The target is a cupin type-2 domain-containing protein from Actinomycetota.

Target sequence: MEPQFVLFDDIRAFDLAPGVSGRPLFGEGAMLNLIEFEPGATVPSHSHEHEQLGMVLRGMQALVVDGVAHELEPFEGYVLPGGVEHSAYCGPEGALVLDVFRPVREDYRERWQVLASA

Starting nanobody, numbered sequentially along its chain: QVQLQESGGGLVQAGGSLRLSCAASGFTGTILIMGWYRQAPGKEREFVAAIYSSGRTAYADSVKGRFTISRDNAKNTVYLQMNSLKPEDTAVYYCAALILQDGDANNYWGQGTQVTVSS

The predicted pose of the binder on its target:
Amino acid sequence: MEPQFVLFDDIRAFDLAPGVSGRPLFGEGAMLNLIEFEPGATVPSHSHEHEQLGMVLRGMQALVVDGVAHELEPFEGYVLPGGVEHSAYCGPEGALVLDVFRPVREDYRERWQVLASA
Amino acid sequence: QVQLQESGGGLVQAGGSLRLSCAASGFTGTILIMGWYRQAPGKEREFVAAIYSSGRTAYADSVKGRFTISRDNAKNTVYLQMNSLKPEDTAVYYCAALILQDGDANNYWGQGTQVTVSS
């Protein structure tokens, strides 16, 4: 894989959930996903094998784990081990969040490529 | 069935005060966010104030220092104290809540209450 240098605004977004989009950057062993929440948007409860790390960049995102909401302000971060069920929501002015997945979310690569070809 | 019922709207002169209330009912889960939006004629609905489950609050810049949001958890009720009202605050004020129920969080809206501020 060749080195890549990008402006995330140039990366095409894809929909993760209603009102939630991501701009992905795929490495070999890990990926970034720059996530934008429209005001009031939510991500339904789900799990995946991938370890998920992240940091809020703007607004407020909360993660719900075991029925408990963990509200995160800008520059607060999190680690979700693989297999942990979680959901997310944002505050009333939306949120911008950077997620890291290890290994790469190949399901996201497929969804992102399908939207490009359609 | 989830219901959000606003009250406290009305006509007031500039510089006056009003207090809005919104009671949530018809759910079994947890309120994650409760707050207020407003919509003036010909304008988009805009955020006013919210209170999170932690008790933290957020305000639109246009209302900071004049409006105060608070809640009574025992009644599932949120209040908006609006002081130093301006004609520009004239709008329909909508209560909104994000409620976690059966593993999913969904947004709910009230019917709205009219606030009119005369010059």

All structures and binding effects described here are computed rather than measured.

## Candidate 1: A50Y

The first swap puts tyrosine in place of the binder's A50, a CDR2 residue resting against target P92. This variant shows a large loss in predicted affinity. It has no reliable placement on the target, possibly because a ring cannot fit where a methyl group sat. The starting design remains the template, the best design so far and the basis for the next swap.

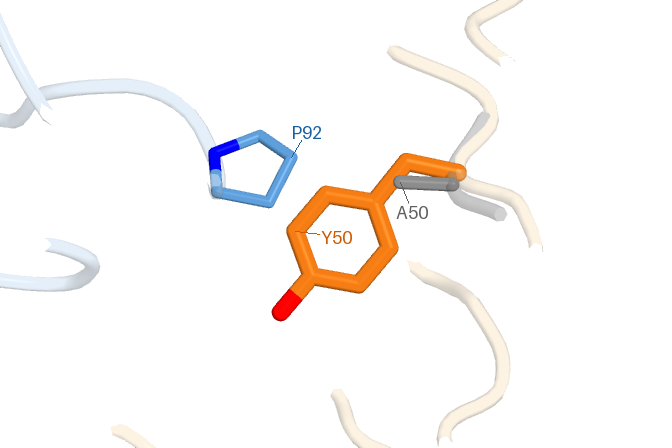
A50Y beside target P92, with the old side chain gray, the new one orange and target residues blue. Dashes in these pictures mark polar contacts in a single prediction; the description keeps to bonds found in a majority of the models.

## Candidate 2: R56D

In CDR2, R56 lies against target E73, forms a salt bridge with it, and hydrogen-bonds to the backbone of target E71. With R56D, the complex is expected to form much less readily. The binding geometry becomes uncertain, and aspartate is probably repelled by the two glutamates. The template keeps R56.

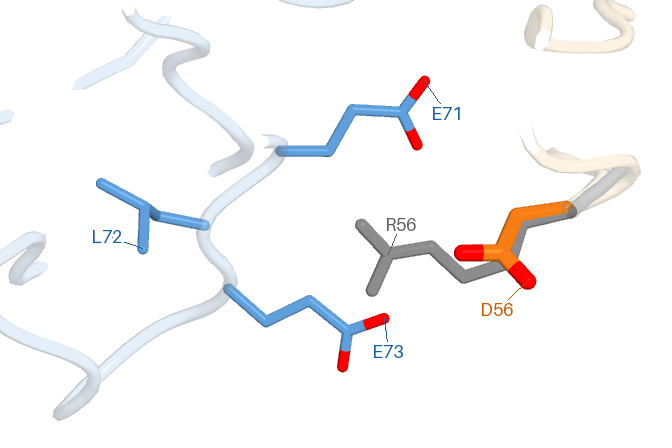
R56D laid onto the earlier design's pose, with target E71, L72 and E73.

## Candidate 3: A105I

A105, in CDR3, only grazes target T42. The A105I variant's modelled grip is tighter than before. Isoleucine settles against T42, and its larger nonpolar side chain likely fills space that alanine left open. This candidate becomes the template.

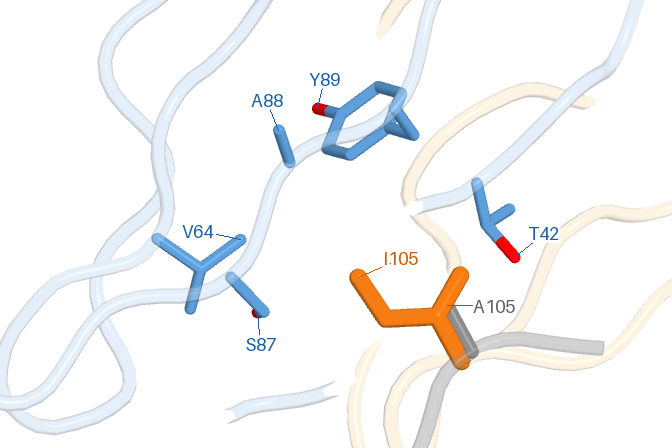
A105I with target T42, V64, S87, A88 and Y89.

## Candidate 4: R56S

In the new template, binder R56 still leans on target E73 and pairs with its charge. Predictions for R56S suggest essentially unchanged binding. Serine makes no lasting contact, so the salt bridge appears dispensable. This also suggests that R56D suffered from the added negative charge more than from the missing arginine. The template stays as it is.

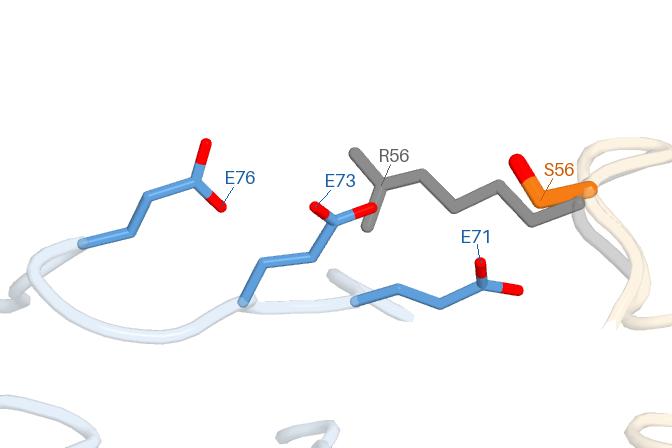
R56S near target E71, E73 and E76.

## Candidate 5: I33Y

I33, in CDR1, sits against Y89 on a target strand. The predicted effect of I33Y is to weaken binding greatly. The new tyrosine touches target P92 instead of Y89, perhaps because its long, flat ring cannot use the space that suits a compact isoleucine. The swap is dropped.

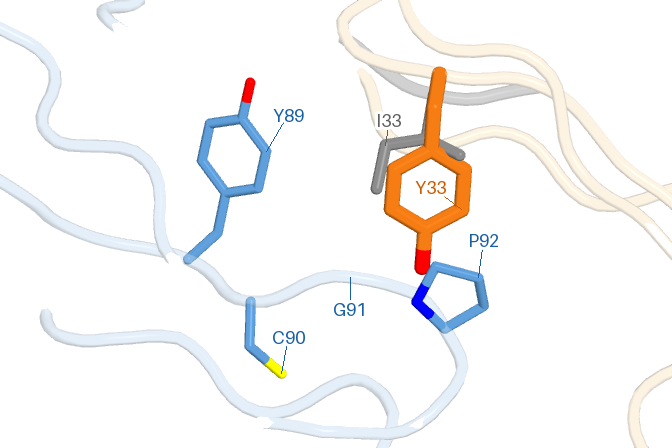
I33Y beside target Y89, C90, G91 and P92.

## Candidate 6: N107Q

N107, in CDR3, hydrogen-bonds to the backbone of target G40 in the starting design but has no persistent partner in the current template. In computed binding, N107Q is neither a gain nor a loss. Glutamine finds no partner either, so lengthening the amide side chain seems to offer little. N107 stays.

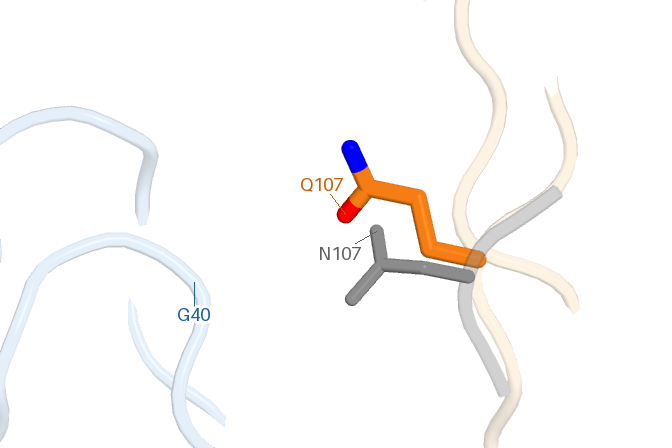
N107Q near target G40.

## Candidate 7: L98I

L98, in CDR3, also presses on target Y89. Variant L98I shows a steep drop in predicted affinity, and no dependable bound arrangement emerges. Although the two residues are isomers, isoleucine branches closer to the backbone, which may spoil the fit against the ring. The template retains leucine.

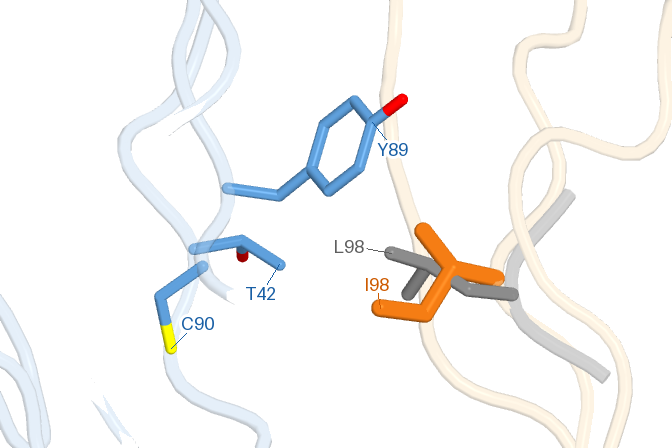
L98I with target T42, Y89 and C90.

## Candidate 8: Y52K

Y52, in CDR2, spreads across target M60, E71, G91 and P92. If the binder undergoes Y52K, its complex is predicted to form far less readily. Where this variant would sit is unclear. Lysine might seem a good partner for E71, but its thin, flexible chain probably cannot replace a broad aromatic surface. Y52 is kept.

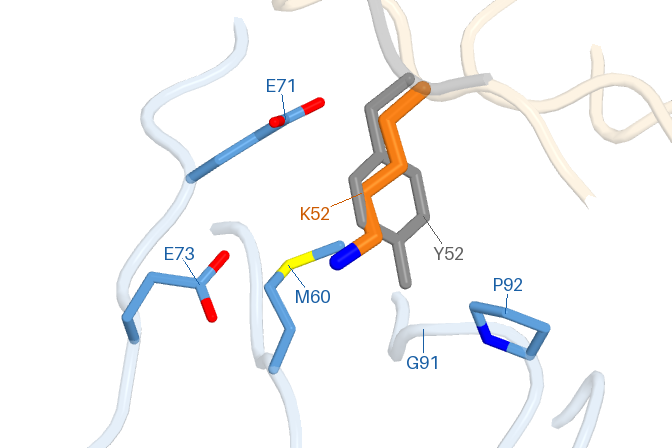
Y52K among target M60, E71, E73, G91 and P92.

## Candidate 9: Y52G

This swap removes the binder side chain covering target M60, E71, G91 and P92 altogether. The Y52G variant's expected grip is much looser, and it cannot be positioned with any certainty. Glycine presumably leaves the patch uncovered and may also make CDR2 more flexible. The template is unchanged.

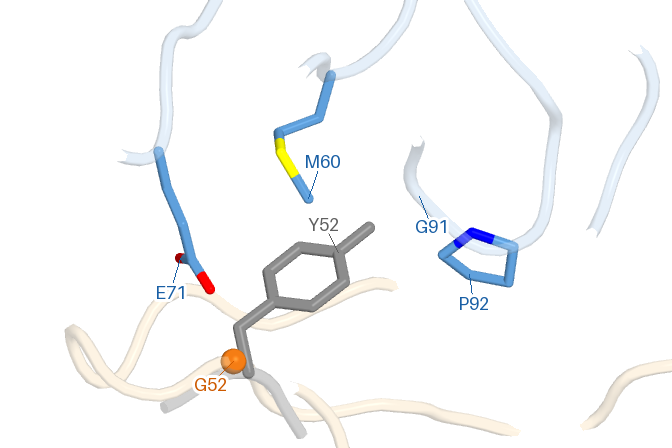
Y52G with target M60, E71, G91 and P92.

## Candidate 10: A58L

A58, in CDR2, has no consistent contact with the target. Modelling A58L suggests better binding. Leucine reaches P92 and E93 in a target loop, and binder Y52 gains a hydrogen bond to E93. The longer side chain likely helps by burying more of this loop, and may steady E93 for that bond. A58L joins A105I in the template.

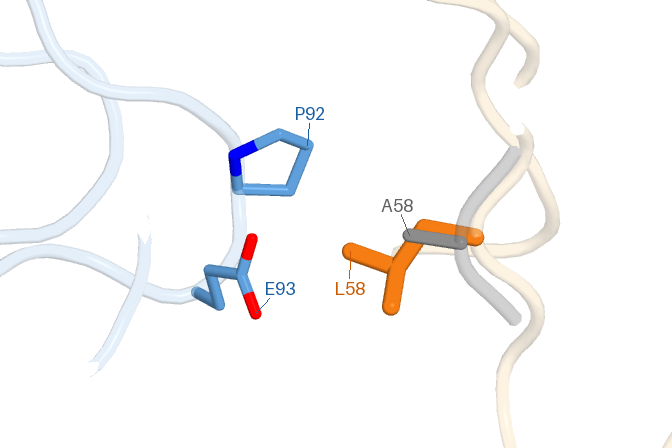
A58L beside target P92 and E93.

## Candidate 11: A50E

Binder A50, still resting on target P92, now becomes glutamate. A50E is predicted to weaken binding severely, and the variant has no well-defined position on the target. Glutamate is both larger and charged, so crowding and the cost of burying a carboxylate against proline could each contribute. Alanine stays.

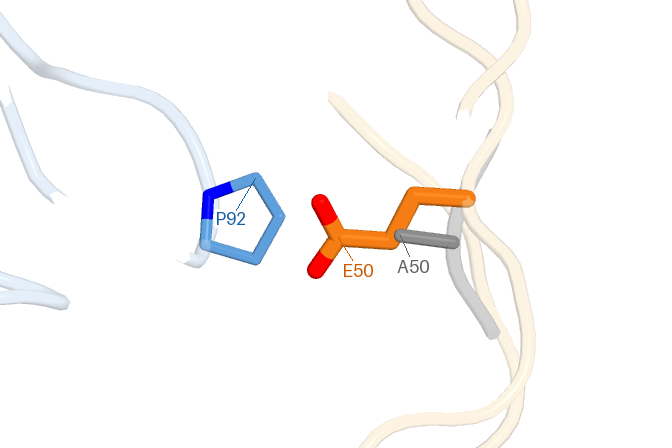
A50E next to target P92.

## Candidate 12: Y52V

Binder Y52 now hydrogen-bonds to target E93 as well as covering M60, E71, G91 and P92. In predicted binding, Y52V is a step backward from the template.

Valine holds on to M60 and E71 but loses the rest, and binder L58 parts from E93. Binder F47, in the framework, picks up E93 and binder N107 regains its bond to target G40, apparently without making up the difference. Retaining some nonpolar packing may be why the penalty is milder than with lysine or glycine. The swap is not kept.

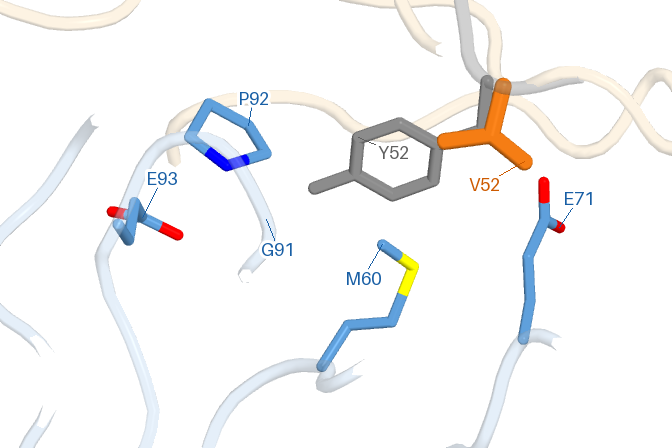
Y52V with target M60, E71, G91, P92 and E93.

## Candidate 13: L98F

Here phenylalanine replaces the binder's L98, which lies against target Y89. The computed result is a loss in affinity. F98 keeps Y89 and also reaches target G40 and T42, so the contacts alone do not explain the loss. Taken with L98I, it suggests that leucine's particular shape matters. The template keeps L98.

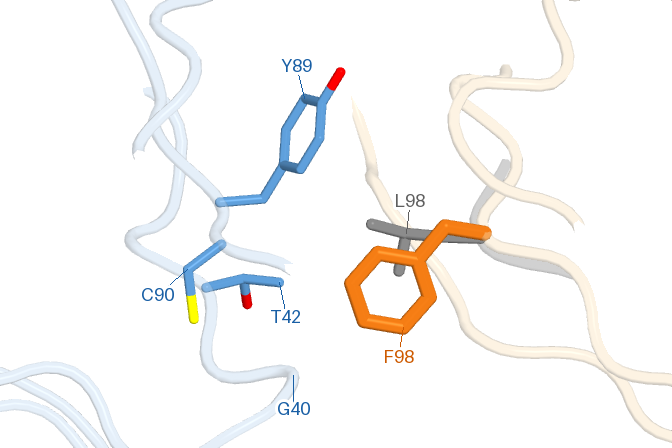
L98F among target G40, T42, Y89 and C90.

## Candidate 14: A50I

This swap enlarges binder A50, the neighbour of target P92, while keeping it nonpolar. With A50I, the complex is expected to form far less readily. Isoleucine still touches P92, but binder Y52 no longer does, as though the extra bulk wedges them apart. Excess size is the simplest explanation shared by tyrosine, glutamate and isoleucine here, and A50 remains.

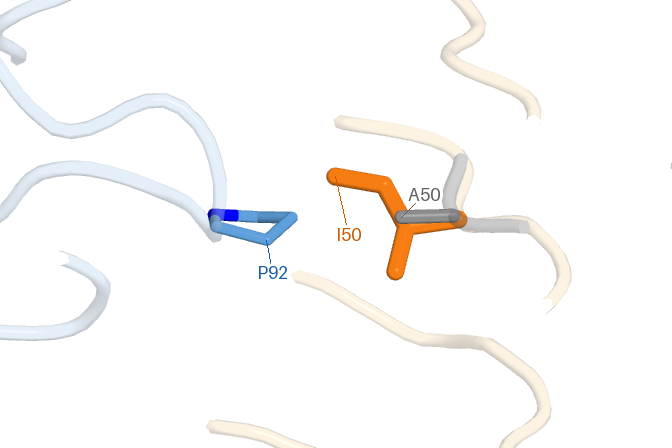
A50I beside target P92.

## Candidate 15: Y52R

Arginine replaces binder Y52, whose ring covers target M60, E71, G91 and P92 and whose hydroxyl bonds to E93. The Y52R variant's modelled grip is far looser than the template's.

R52 touches M60 and E71 and forms salt bridges with target E71, E73 and E93. However, it gives up G91 and P92, while binder S53 loses its hydrogen bonds to E71 and binder S54 loses its backbone bond there. Charge pairs that compete with water probably cannot repay that disruption. The template keeps tyrosine.

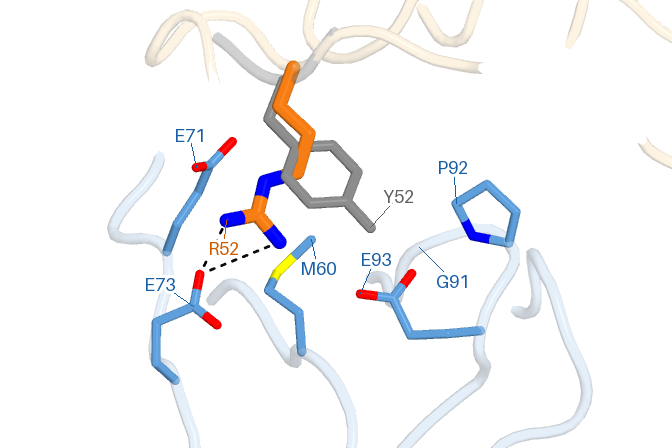
Y52R with target M60, E71, E73, G91, P92 and E93.

## Candidate 16: S53L

S53, in CDR2, hydrogen-bonds to target E71 through both its backbone and its side chain. Predictions for S53L point to better binding. Leucine keeps only the backbone bond, and binder R56 loses its packing and salt bridge with target E73. These changes do not account for the gain, though they suggest the serine hydroxyl is expendable. S53L enters the template.

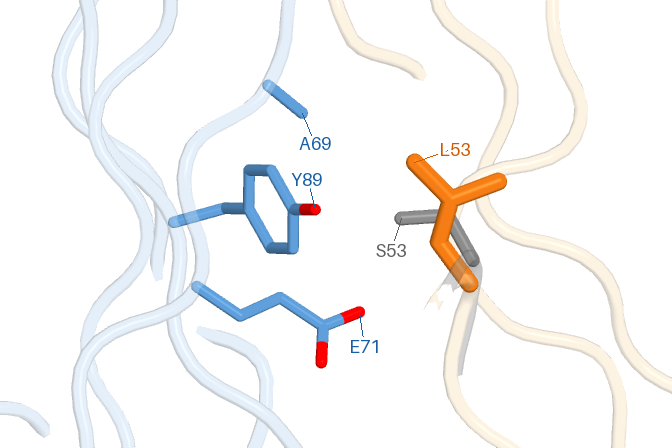
S53L near target A69, E71 and Y89.

## Candidate 17: L32P

L32, in CDR1, rests on target Y89. In expected binding, L32P is a long step backward. Proline still touches Y89 and binder N107 regains its bond to target G40, but L100 in CDR3 loses contact with target G67. Proline restricts the backbone and lacks an amide hydrogen, so it may reshape CDR1 and disturb CDR3 in turn. The swap is set aside.

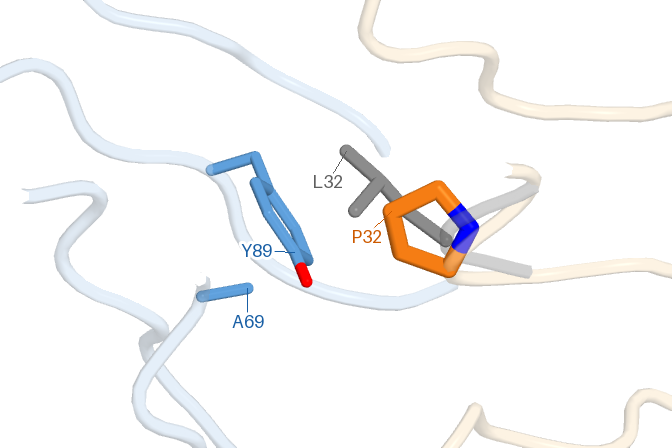
L32P beside target A69 and Y89.

## What the predictions favor

The best design overall carries A105I, A58L and S53L, and is predicted to bind far better than the start, with a confidently modelled interface.

Final sequence: QVQLQESGGGLVQAGGSLRLSCAASGFTGTILIMGWYRQAPGKEREFVAAIYLSGRTLYADSVKGRFTISRDNAKNTVYLQMNSLKPEDTAVYYCAALILQDGDINNYWGQGTQVTVSS

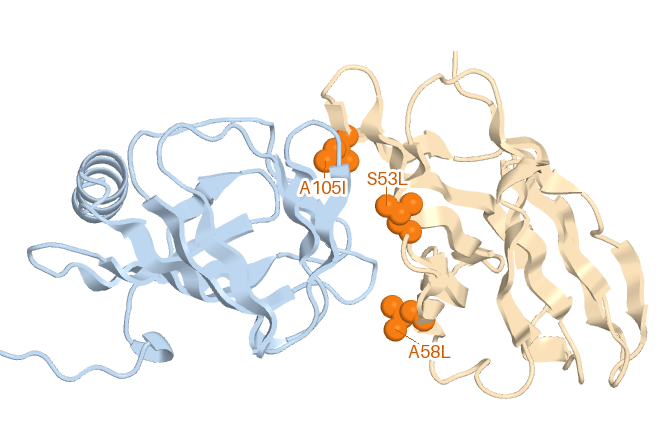
The whole final complex, with the target pale blue, the binder pale orange and the side chains that differ from the start as orange spheres.

Around target Y89, the predictions favor aliphatic side chains of specific shapes: the binder's L32, I33, L98 and I105. I105 also covers target T42, while binder L100 extends the contact to target V64 and G67.

At target P92, they favor a small alanine at binder position 50, a leucine at 58 and a tyrosine at 52, with framework F47 alongside. That tyrosine spans the patch from target M60 to P92 and hydrogen-bonds to E93. Target E71 is held by the binder's backbone at 53 and 54 and by the S54 hydroxyl, with leucine preferred over serine at 53. Binder R56 ends up paired with target E93, although serine does about as well in an earlier template.

The changes to avoid in the binder are bulk at 50, negative charge at 56, proline at 32, aromatic rings at 33 or 98, altered branching at 98, and trading the tyrosine at 52 for something smaller or positively charged, even when new salt bridges result.